The target was an acyl carrier protein from Kribbella, with the sequence MTNQALDQDDERDQDRDQDPKRKPEQERDQEQVRRIWSEVLGVECEPATTFFEAGGNSLAAFRILARVEAEFGVQLEVYELFEDPSAAEFAALIATAGQTR

The starting design was a 72-residue minibinder, with the sequence SEKEKLILIFKFFKFADGAGYKALKEILKEVLSGEKAKAIFKTMSETALKIVRENDDDEEIEKEIEDYLESI

Co-folded model of the target and the binder:
Amino acid sequence: MTNQALDQDDERDQDRDQDPKRKPEQERDQEQVRRIWSEVLGVECEPATTFFEAGGNSLAAFRILARVEAEFGVQLEVYELFEDPSAAEFAALIATAGQTR
Amino acid sequence: SEKEKLILIFKFFKFADGAGYKALKEILKEVLSGEKAKAIFKTMSETALKIVRENDDDEEIEKEIEDYLESI
Repeated sequence: MTNQALDQDDERDQDRDQDPKRKPEQERDQEQVRRIWSEVLGVECEPATTFFEAGGNSLAAFRILARVEAEFGVQLEVYELFEDPSAAEFAALIATAGQTR
Repeated sequence: SEKEKLILIFKFFKFADGAGYKALKEILKEVLSGEKAKAIFKTMSETALKIVRENDDDEEIEKEIEDYLESI
């Protein structure tokens, strides 16, 4: 009765619906934000990790904004990081700023 | 003055830890509710961002930001 593995492969149709090329741009922005935060702050960040929770400070905030401009082409305000957003919330701010360009 | 408050807030963020950030966050929220204060803070922030973009050394960046804040 080893054929159940083939049936479970059929039940993985949702993996095809979650193909990375079908990801919402917000999820891609979130993944890129988490990479930037991890590189600047030196810690692994989850979508719910907030800026100060990850060890953010003034210098890190400006480094993150510089990376955001280089990689997304948008200029955010430093006080938006001082509001202590999660990485997911920060990515949403980037998406909003990019839409108005 | 609001400018002097903003300069002090900006300098204090440099040295603040988590508890200090919470206090500064509340003060910053109150100060930035005004459009004039927002405009001043934006100019200060854009200058700091330019300094960060042009330098890779944390100590040099901190020195240049302090020099800027003393000049305004």

The site was largely helical. The target presented the nonpolar side chains Phe52, Leu59, Phe62, Leu65, Ala66, Val78, Tyr79 and Phe82, together with polar Ser58 and Gln75, basic Arg63, and acidic Glu69, Glu77, Glu83 and Asp84. All structures and effects on binding were computed rather than measured. Each candidate was made from, and compared with, the current lead, initially the starting design.

The first candidate combined E46R, L49I and R53K in the binder's third helix. Glu46 had made no steady contact, Leu49 had packed against target Phe62, Leu65 and Ala66, and Arg53 had paired with target Glu69. Together they produced much tighter predicted binding, and all were retained. Ile49 kept the nonpolar contacts, Lys53 kept the salt bridge and reached Ala66, and Arg46 engaged target Glu69 and Gln75. Replacing an acid with a base beside Glu69 plausibly helped.

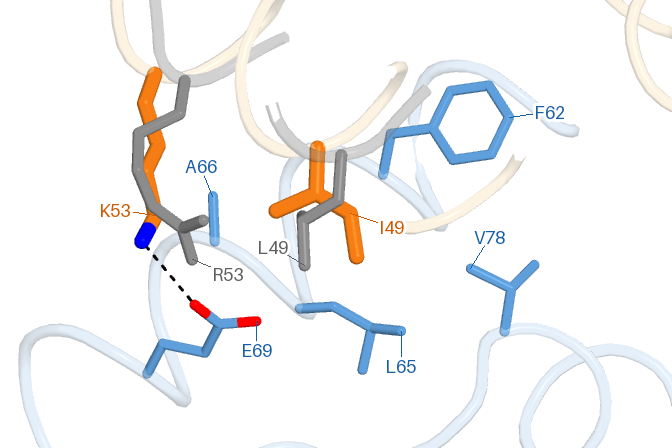
L49I and R53K near target Phe62, Leu65, Ala66 and Glu69, with old side chains gray, new ones orange and target residues blue. These views use one predicted model apiece and draw its polar contacts as dashes; the text counts only contacts that most of the models share.

L24Y, I61Y and I65V followed. Leu24 had lacked a steady partner, while Ile61 and Ile65, in the fourth helix, had touched target Leu59 and Phe62 respectively. Predicted binding trailed the current lead's by a wide margin. Tyr61 hydrogen-bonded to target Arg63, but binder Asp56 and Asp58 lost their bonds to that arginine, suggesting that the bulky ring had displaced better partners.

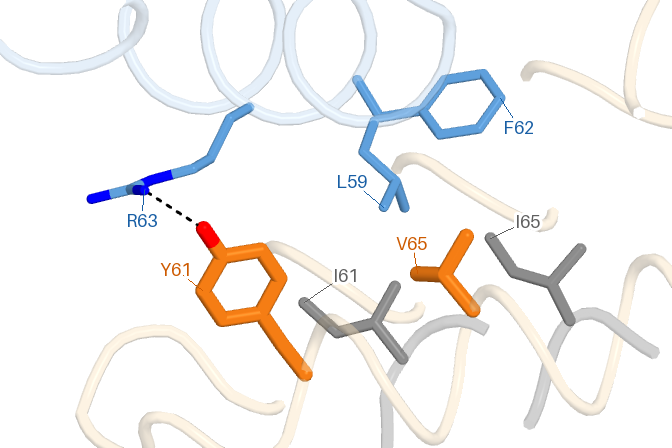
I61Y and I65V beside target Leu59, Phe62 and Arg63.

K25R, K53R and I61V altered Lys25, then without steady contact, Lys53, on target Ala66 and Glu69, and Ile61, on target Leu59. In predicted binding, this was neither a gain nor a loss, and the current lead stood. Arg25 reached target Phe82 and Glu83, Arg53 kept the salt bridge, and Val61 only grazed the target. Either base seemed adequate at position 53.

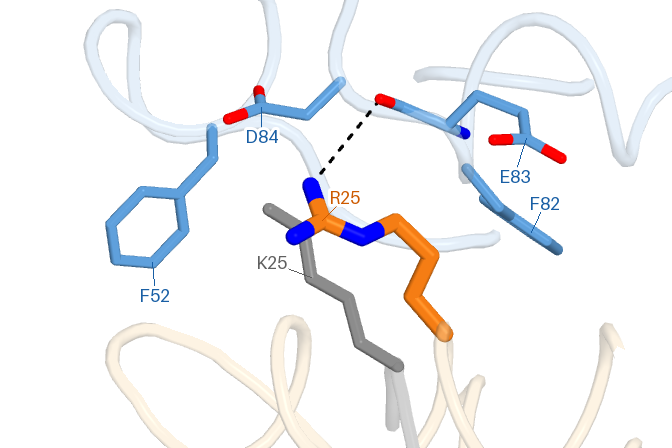
K25R near target Phe82 and Glu83.

The next candidate carried F13L and K14L in the first helix, and A23E and L24I in the second. Only Phe13 had held steady contacts, with target Ser58 and Phe62. The model indicated improved binding, and this became the current lead. Leu13 bonded to Ser58 through its backbone, Leu13 and Ile24 both met target Phe82, and Leu14 brushed the surface, while Glu23 found no partner. Better nonpolar coverage of Phe82 was a possible cause.

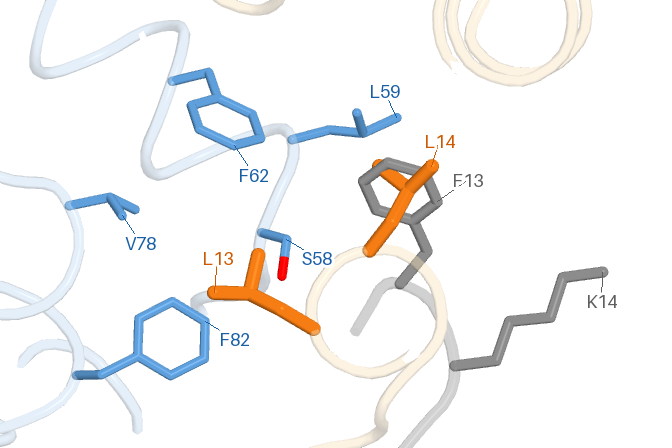
F13L and K14L near target Ser58, Phe62 and Phe82, with the old binder laid onto the new pose.

Y21P, L28M and A48L replaced Tyr21, which had rested on target Phe52 and Phe82, Leu28, which had grazed target Tyr79, and Ala48, on target Phe62. The set appeared to improve modelled binding and was carried forward. Pro21 stayed on Phe52, Met28 reached Phe82, and Leu48 offered Phe62 a larger nonpolar side chain. Binder Leu14 also settled against target Ser58, Leu59 and Phe62, suggesting a closer overall fit.

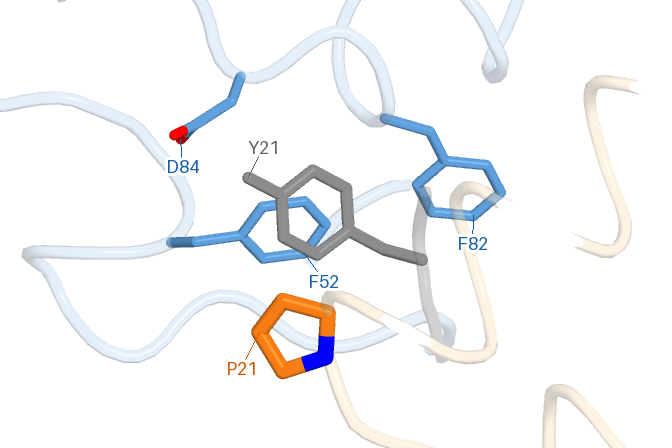
Y21P near target Phe52 and Phe82.

L13I, L14M and L48P changed the residues bonded to target Ser58, spanning target Ser58, Leu59 and Phe62, and touching Phe62, respectively. The result was much weaker predicted binding, with no confident placement on the target. Proline lacks the amide hydrogen needed in mid-helix, so Pro48 may have distorted the third helix.

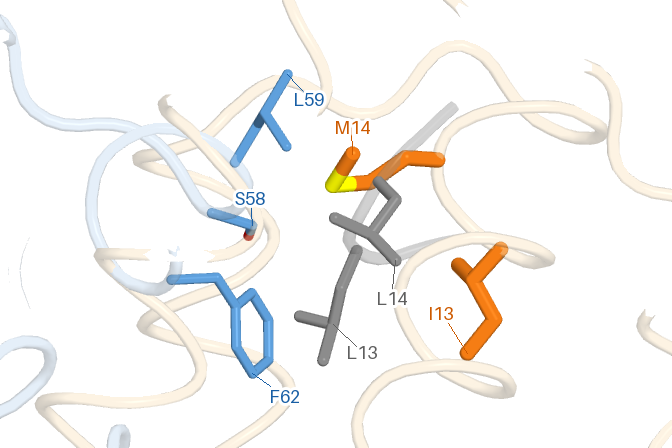
L13I and L14M near target Ser58, Leu59 and Phe62, with the variant laid onto the earlier pose.

A16D, A37L and I61V involved two alanines without steady contacts and Ile61, by then only grazing target Leu59 and Arg63. Predicted binding surpassed that of the current lead, which this candidate replaced. None of the new side chains made a firm contact, although the backbones of binder Val52 and Asn55 gained hydrogen bonds to Arg63. Those bonds had also accompanied I61V earlier without a net benefit, so the contacts did not fully explain the gain.

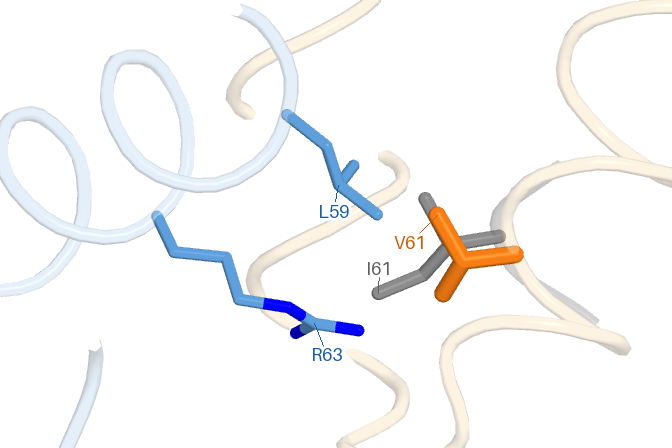
I61V beside target Leu59 and Arg63.

In L32I, L48E and E62Y, the original residues had lain against target Tyr79, Phe62 and Leu59 respectively. The combination was a large predicted step backward, and no reliable pose emerged. Burying a carboxylate against Phe62 would be costly, which made Glu48 a likely contributor.

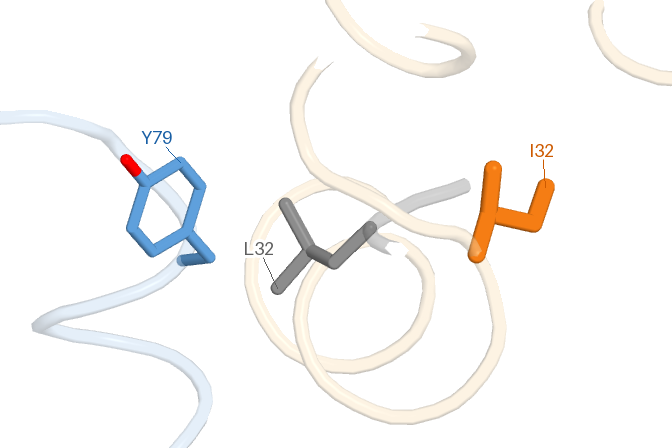
L32I near target Tyr79, with the variant laid onto the earlier pose.

E2D, I24L and M28L were conservative substitutions. Glu2 had made no steady contact, Ile24 had touched target Phe52 and Phe82, and Met28 target Tyr79 and Phe82. The model reported impaired binding. Both leucines kept these partners, though binder Ser45 lost target Phe62. Side-chain shape may have mattered, but the contacts offered little explanation.

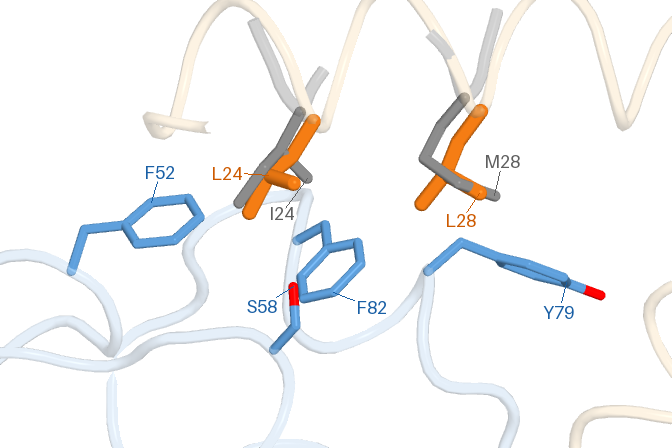
I24L and M28L among target Phe52, Tyr79 and Phe82.

P21A, L48D and E62I replaced residues contacting target Phe52, Phe62 and Leu59 respectively. They appeared to impair binding severely, and the model could not place the binder with confidence. Again, an acid at position 48 was probably ill suited to the aromatic surface.

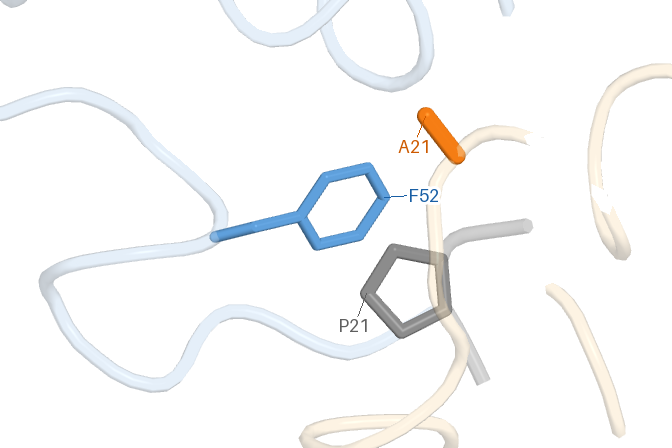
P21A near target Phe52, with the variant laid onto the earlier pose.

Another candidate combined F10L, I49Y, V52E and D56K. On the target, Phe10 had touched Phe62, Ile49 had covered Leu65 and Ala66, Val52 had packed on Phe62 and Arg63, and the Asp56 backbone had bonded to Arg63. These substitutions produced far weaker predicted binding. The pose shifted: Leu10 and Lys56 lost contact, Glu52 barely reached the surface, and Tyr49 extended toward target Glu69 and Gln75. Loss of nonpolar packing around Phe62 was a likely cause.

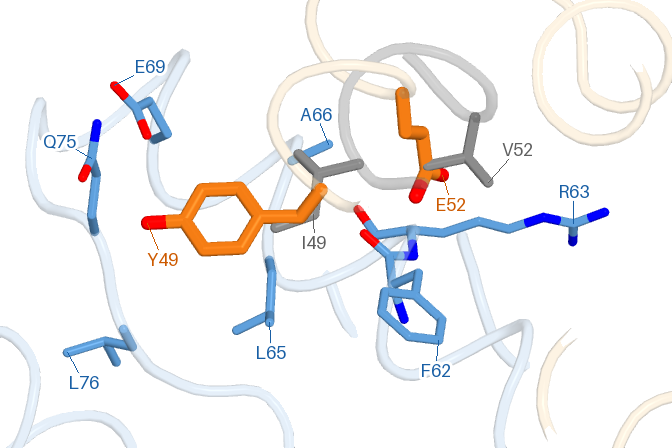
I49Y and V52E near target Phe62, Arg63, Leu65 and Glu69.

P21V, I49W, D56E and V61D altered Pro21, on target Phe52, Ile49, on target Leu65 and Ala66, and Asp56 and Val61, both near target Arg63. Predicted binding fell far behind the current lead's, without a dependable pose. Tryptophan may have been too large for position 49, and Asp61 put a charge in a previously nonpolar position.

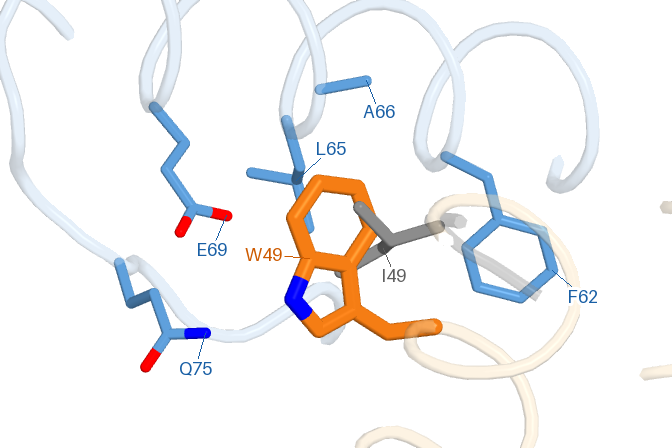
I49W near target Phe62, Leu65 and Ala66.

L32I, L48K and N55V changed residues contacting target Tyr79, Phe62 and Arg63 respectively. In computed binding, this was a large step backward. Each new residue kept its partner, with Val55 preserving the backbone hydrogen bond, but binder Leu14 lost its packing. A charge at position 48 may have unsettled this neighbouring contact.

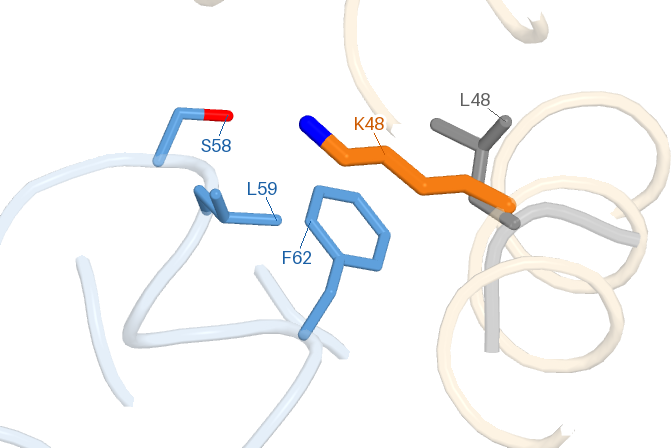
L48K near target Ser58, Leu59 and Phe62.

L14I, K42S, E62K and I72Q came next. Leu14 had covered target Ser58, Leu59 and Phe62, Lys42 had lain against target Glu77, Glu62 had touched Leu59, and Ile72 had no steady partner. The model indicated essentially unaltered binding, and the current lead was kept. Ile14 retained Ser58 and Phe62, Ser42 hydrogen-bonded to Glu77, and Lys62 skimmed Leu59, suggesting some tolerance at these positions.

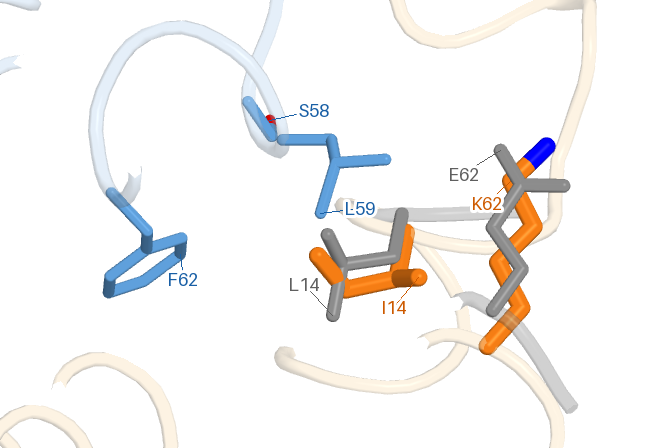
L14I and E62K near target Ser58, Leu59 and Phe62.

P21T, M28F and K38F replaced Pro21, on target Phe52, Met28, on target Tyr79 and Phe82, and Lys38, which had brushed Tyr79. They appeared to impair modelled binding greatly. Thr21 kept Phe52 and Phe38 packed against Tyr79, but Phe28 held only Phe82, and binder Leu14 and Ser45 lost target Phe62. The rigid rings may have fitted less well than the flexible chains they replaced.

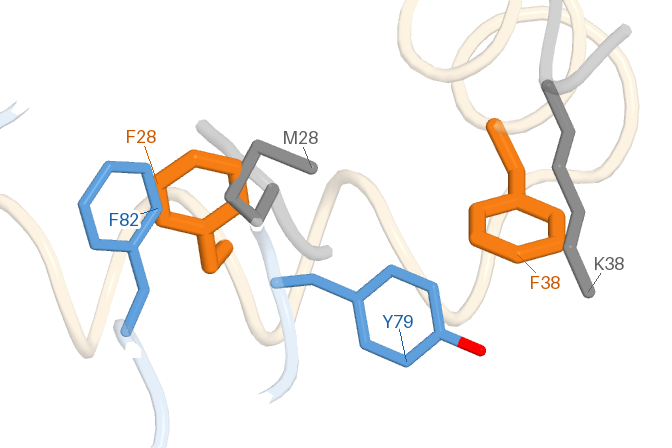
M28F and K38F beside target Tyr79 and Phe82.

In L32V, K42L, V52T and E62D, the old residues had touched, in order, target Tyr79, Glu77, Phe62 with Arg63, and Leu59. The substitutions produced weaker predicted binding. Val32 and Leu42 kept their partners, Asp62 barely reached Leu59, and Thr52 exchanged packing on Phe62 for a hydrogen bond to its backbone. That bond may not have repaid the lost nonpolar contact.

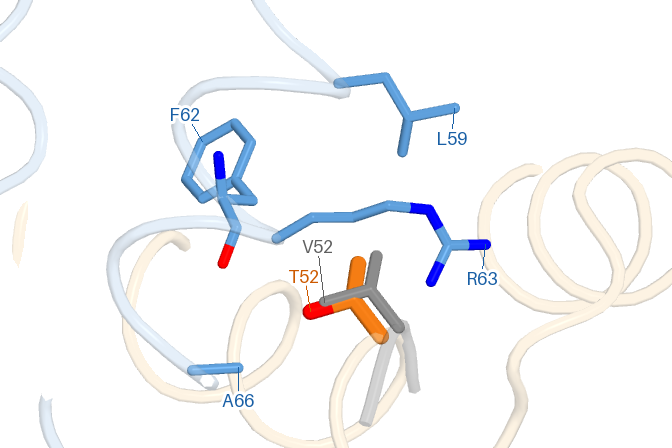
V52T near target Phe62 and Arg63.

F10Y, L32K, R46K and D57E altered Phe10, on target Phe62, Leu32, on target Tyr79, Arg46, on target Glu69 and Gln75, and Asp57, which had grazed target Arg63. Predicted binding trailed the current lead's considerably. Tyr10 stayed on Phe62 and Lys32 gained a salt bridge to target Glu83, but Lys46 lost Glu69. Arginine's longer reach was probably valuable there.

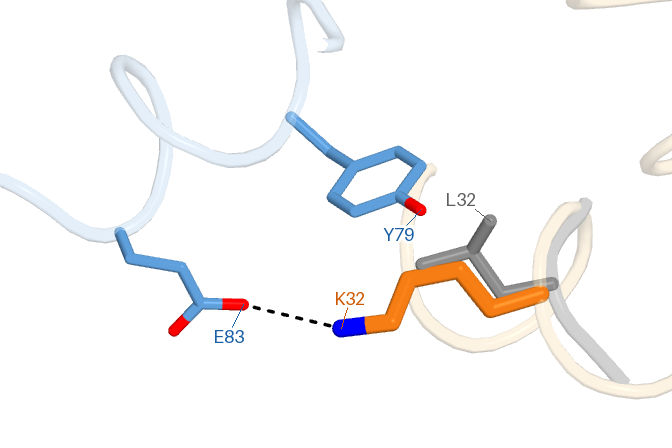
L32K near target Tyr79 and Glu83.

P21R, K42D and I49W changed the residues on target Phe52, Glu77, and Leu65 with Ala66, respectively. This was a major predicted step backward. Arg21 bonded to the Phe52 backbone and Trp49 added Phe62, but Asp42 left Glu77 and binder Leu14 lost Leu59 and Phe62. Repulsion between the acids and crowding by tryptophan were both plausible.

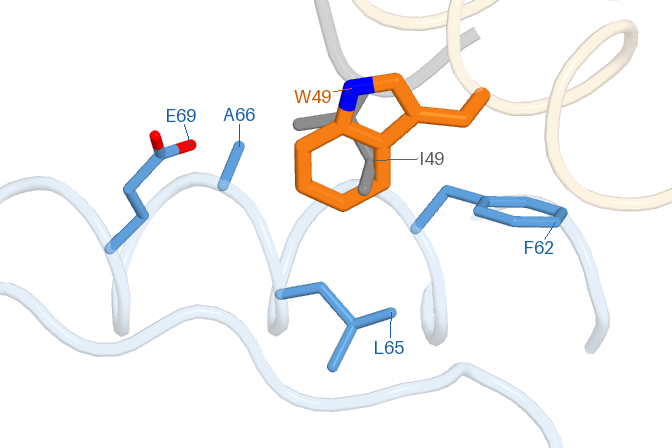
I49W against target Phe62, Leu65 and Ala66.

The best design was therefore the candidate that introduced A16D, A37L and I61V, which also inherited F13L, K14L, Y21P, A23E, L24I, L28M, E46R, A48L, L49I and R53K. It had a confidently modelled interface and far better predicted binding than the start. Its sequence was SEKEKLILIFKFLLFDDGAGPKEIKEIMKEVLSGEKLKAIFKTMSRTLIKIVKENDDDEEVEKEIEDYLESI

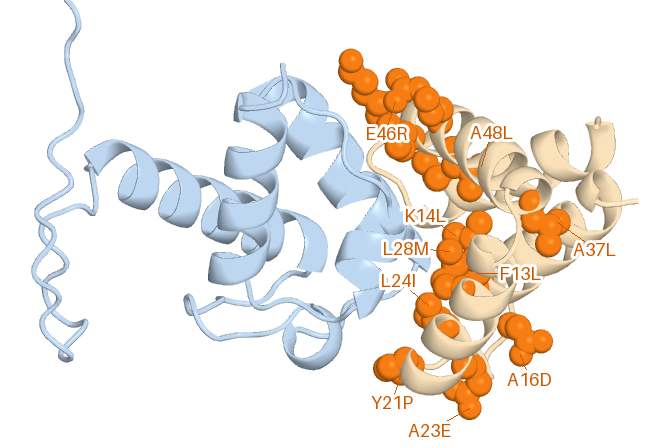
The final complex, with the target pale blue, the binder pale orange and side chains differing from the start as orange spheres.

Because substitutions always came in groups, individual preferences remained inferences. The predictions favored nonpolar coverage of target Phe62 by binder Phe10, Leu14, Leu48 and Val52, with a medium-sized aliphatic residue such as Ile49 on target Leu65 and Ala66. A second patch, target Phe52, Tyr79 and Phe82, was best served by binder Pro21, Ile24, Met28 and Leu32. Among polar contacts, they favored binder Arg46 opposite target Glu69, a backbone hydrogen bond from Leu13 to target Ser58, and engagement of target Arg63 by binder Asp58 and the backbone at positions 52, 55 and 56. They disfavored charge or proline at binder position 48, large rings at 28, 49 or 61, polar replacements for Val52, and an acid facing target Glu77. New polar contacts brought no predicted benefit where the established nonpolar packing was disturbed.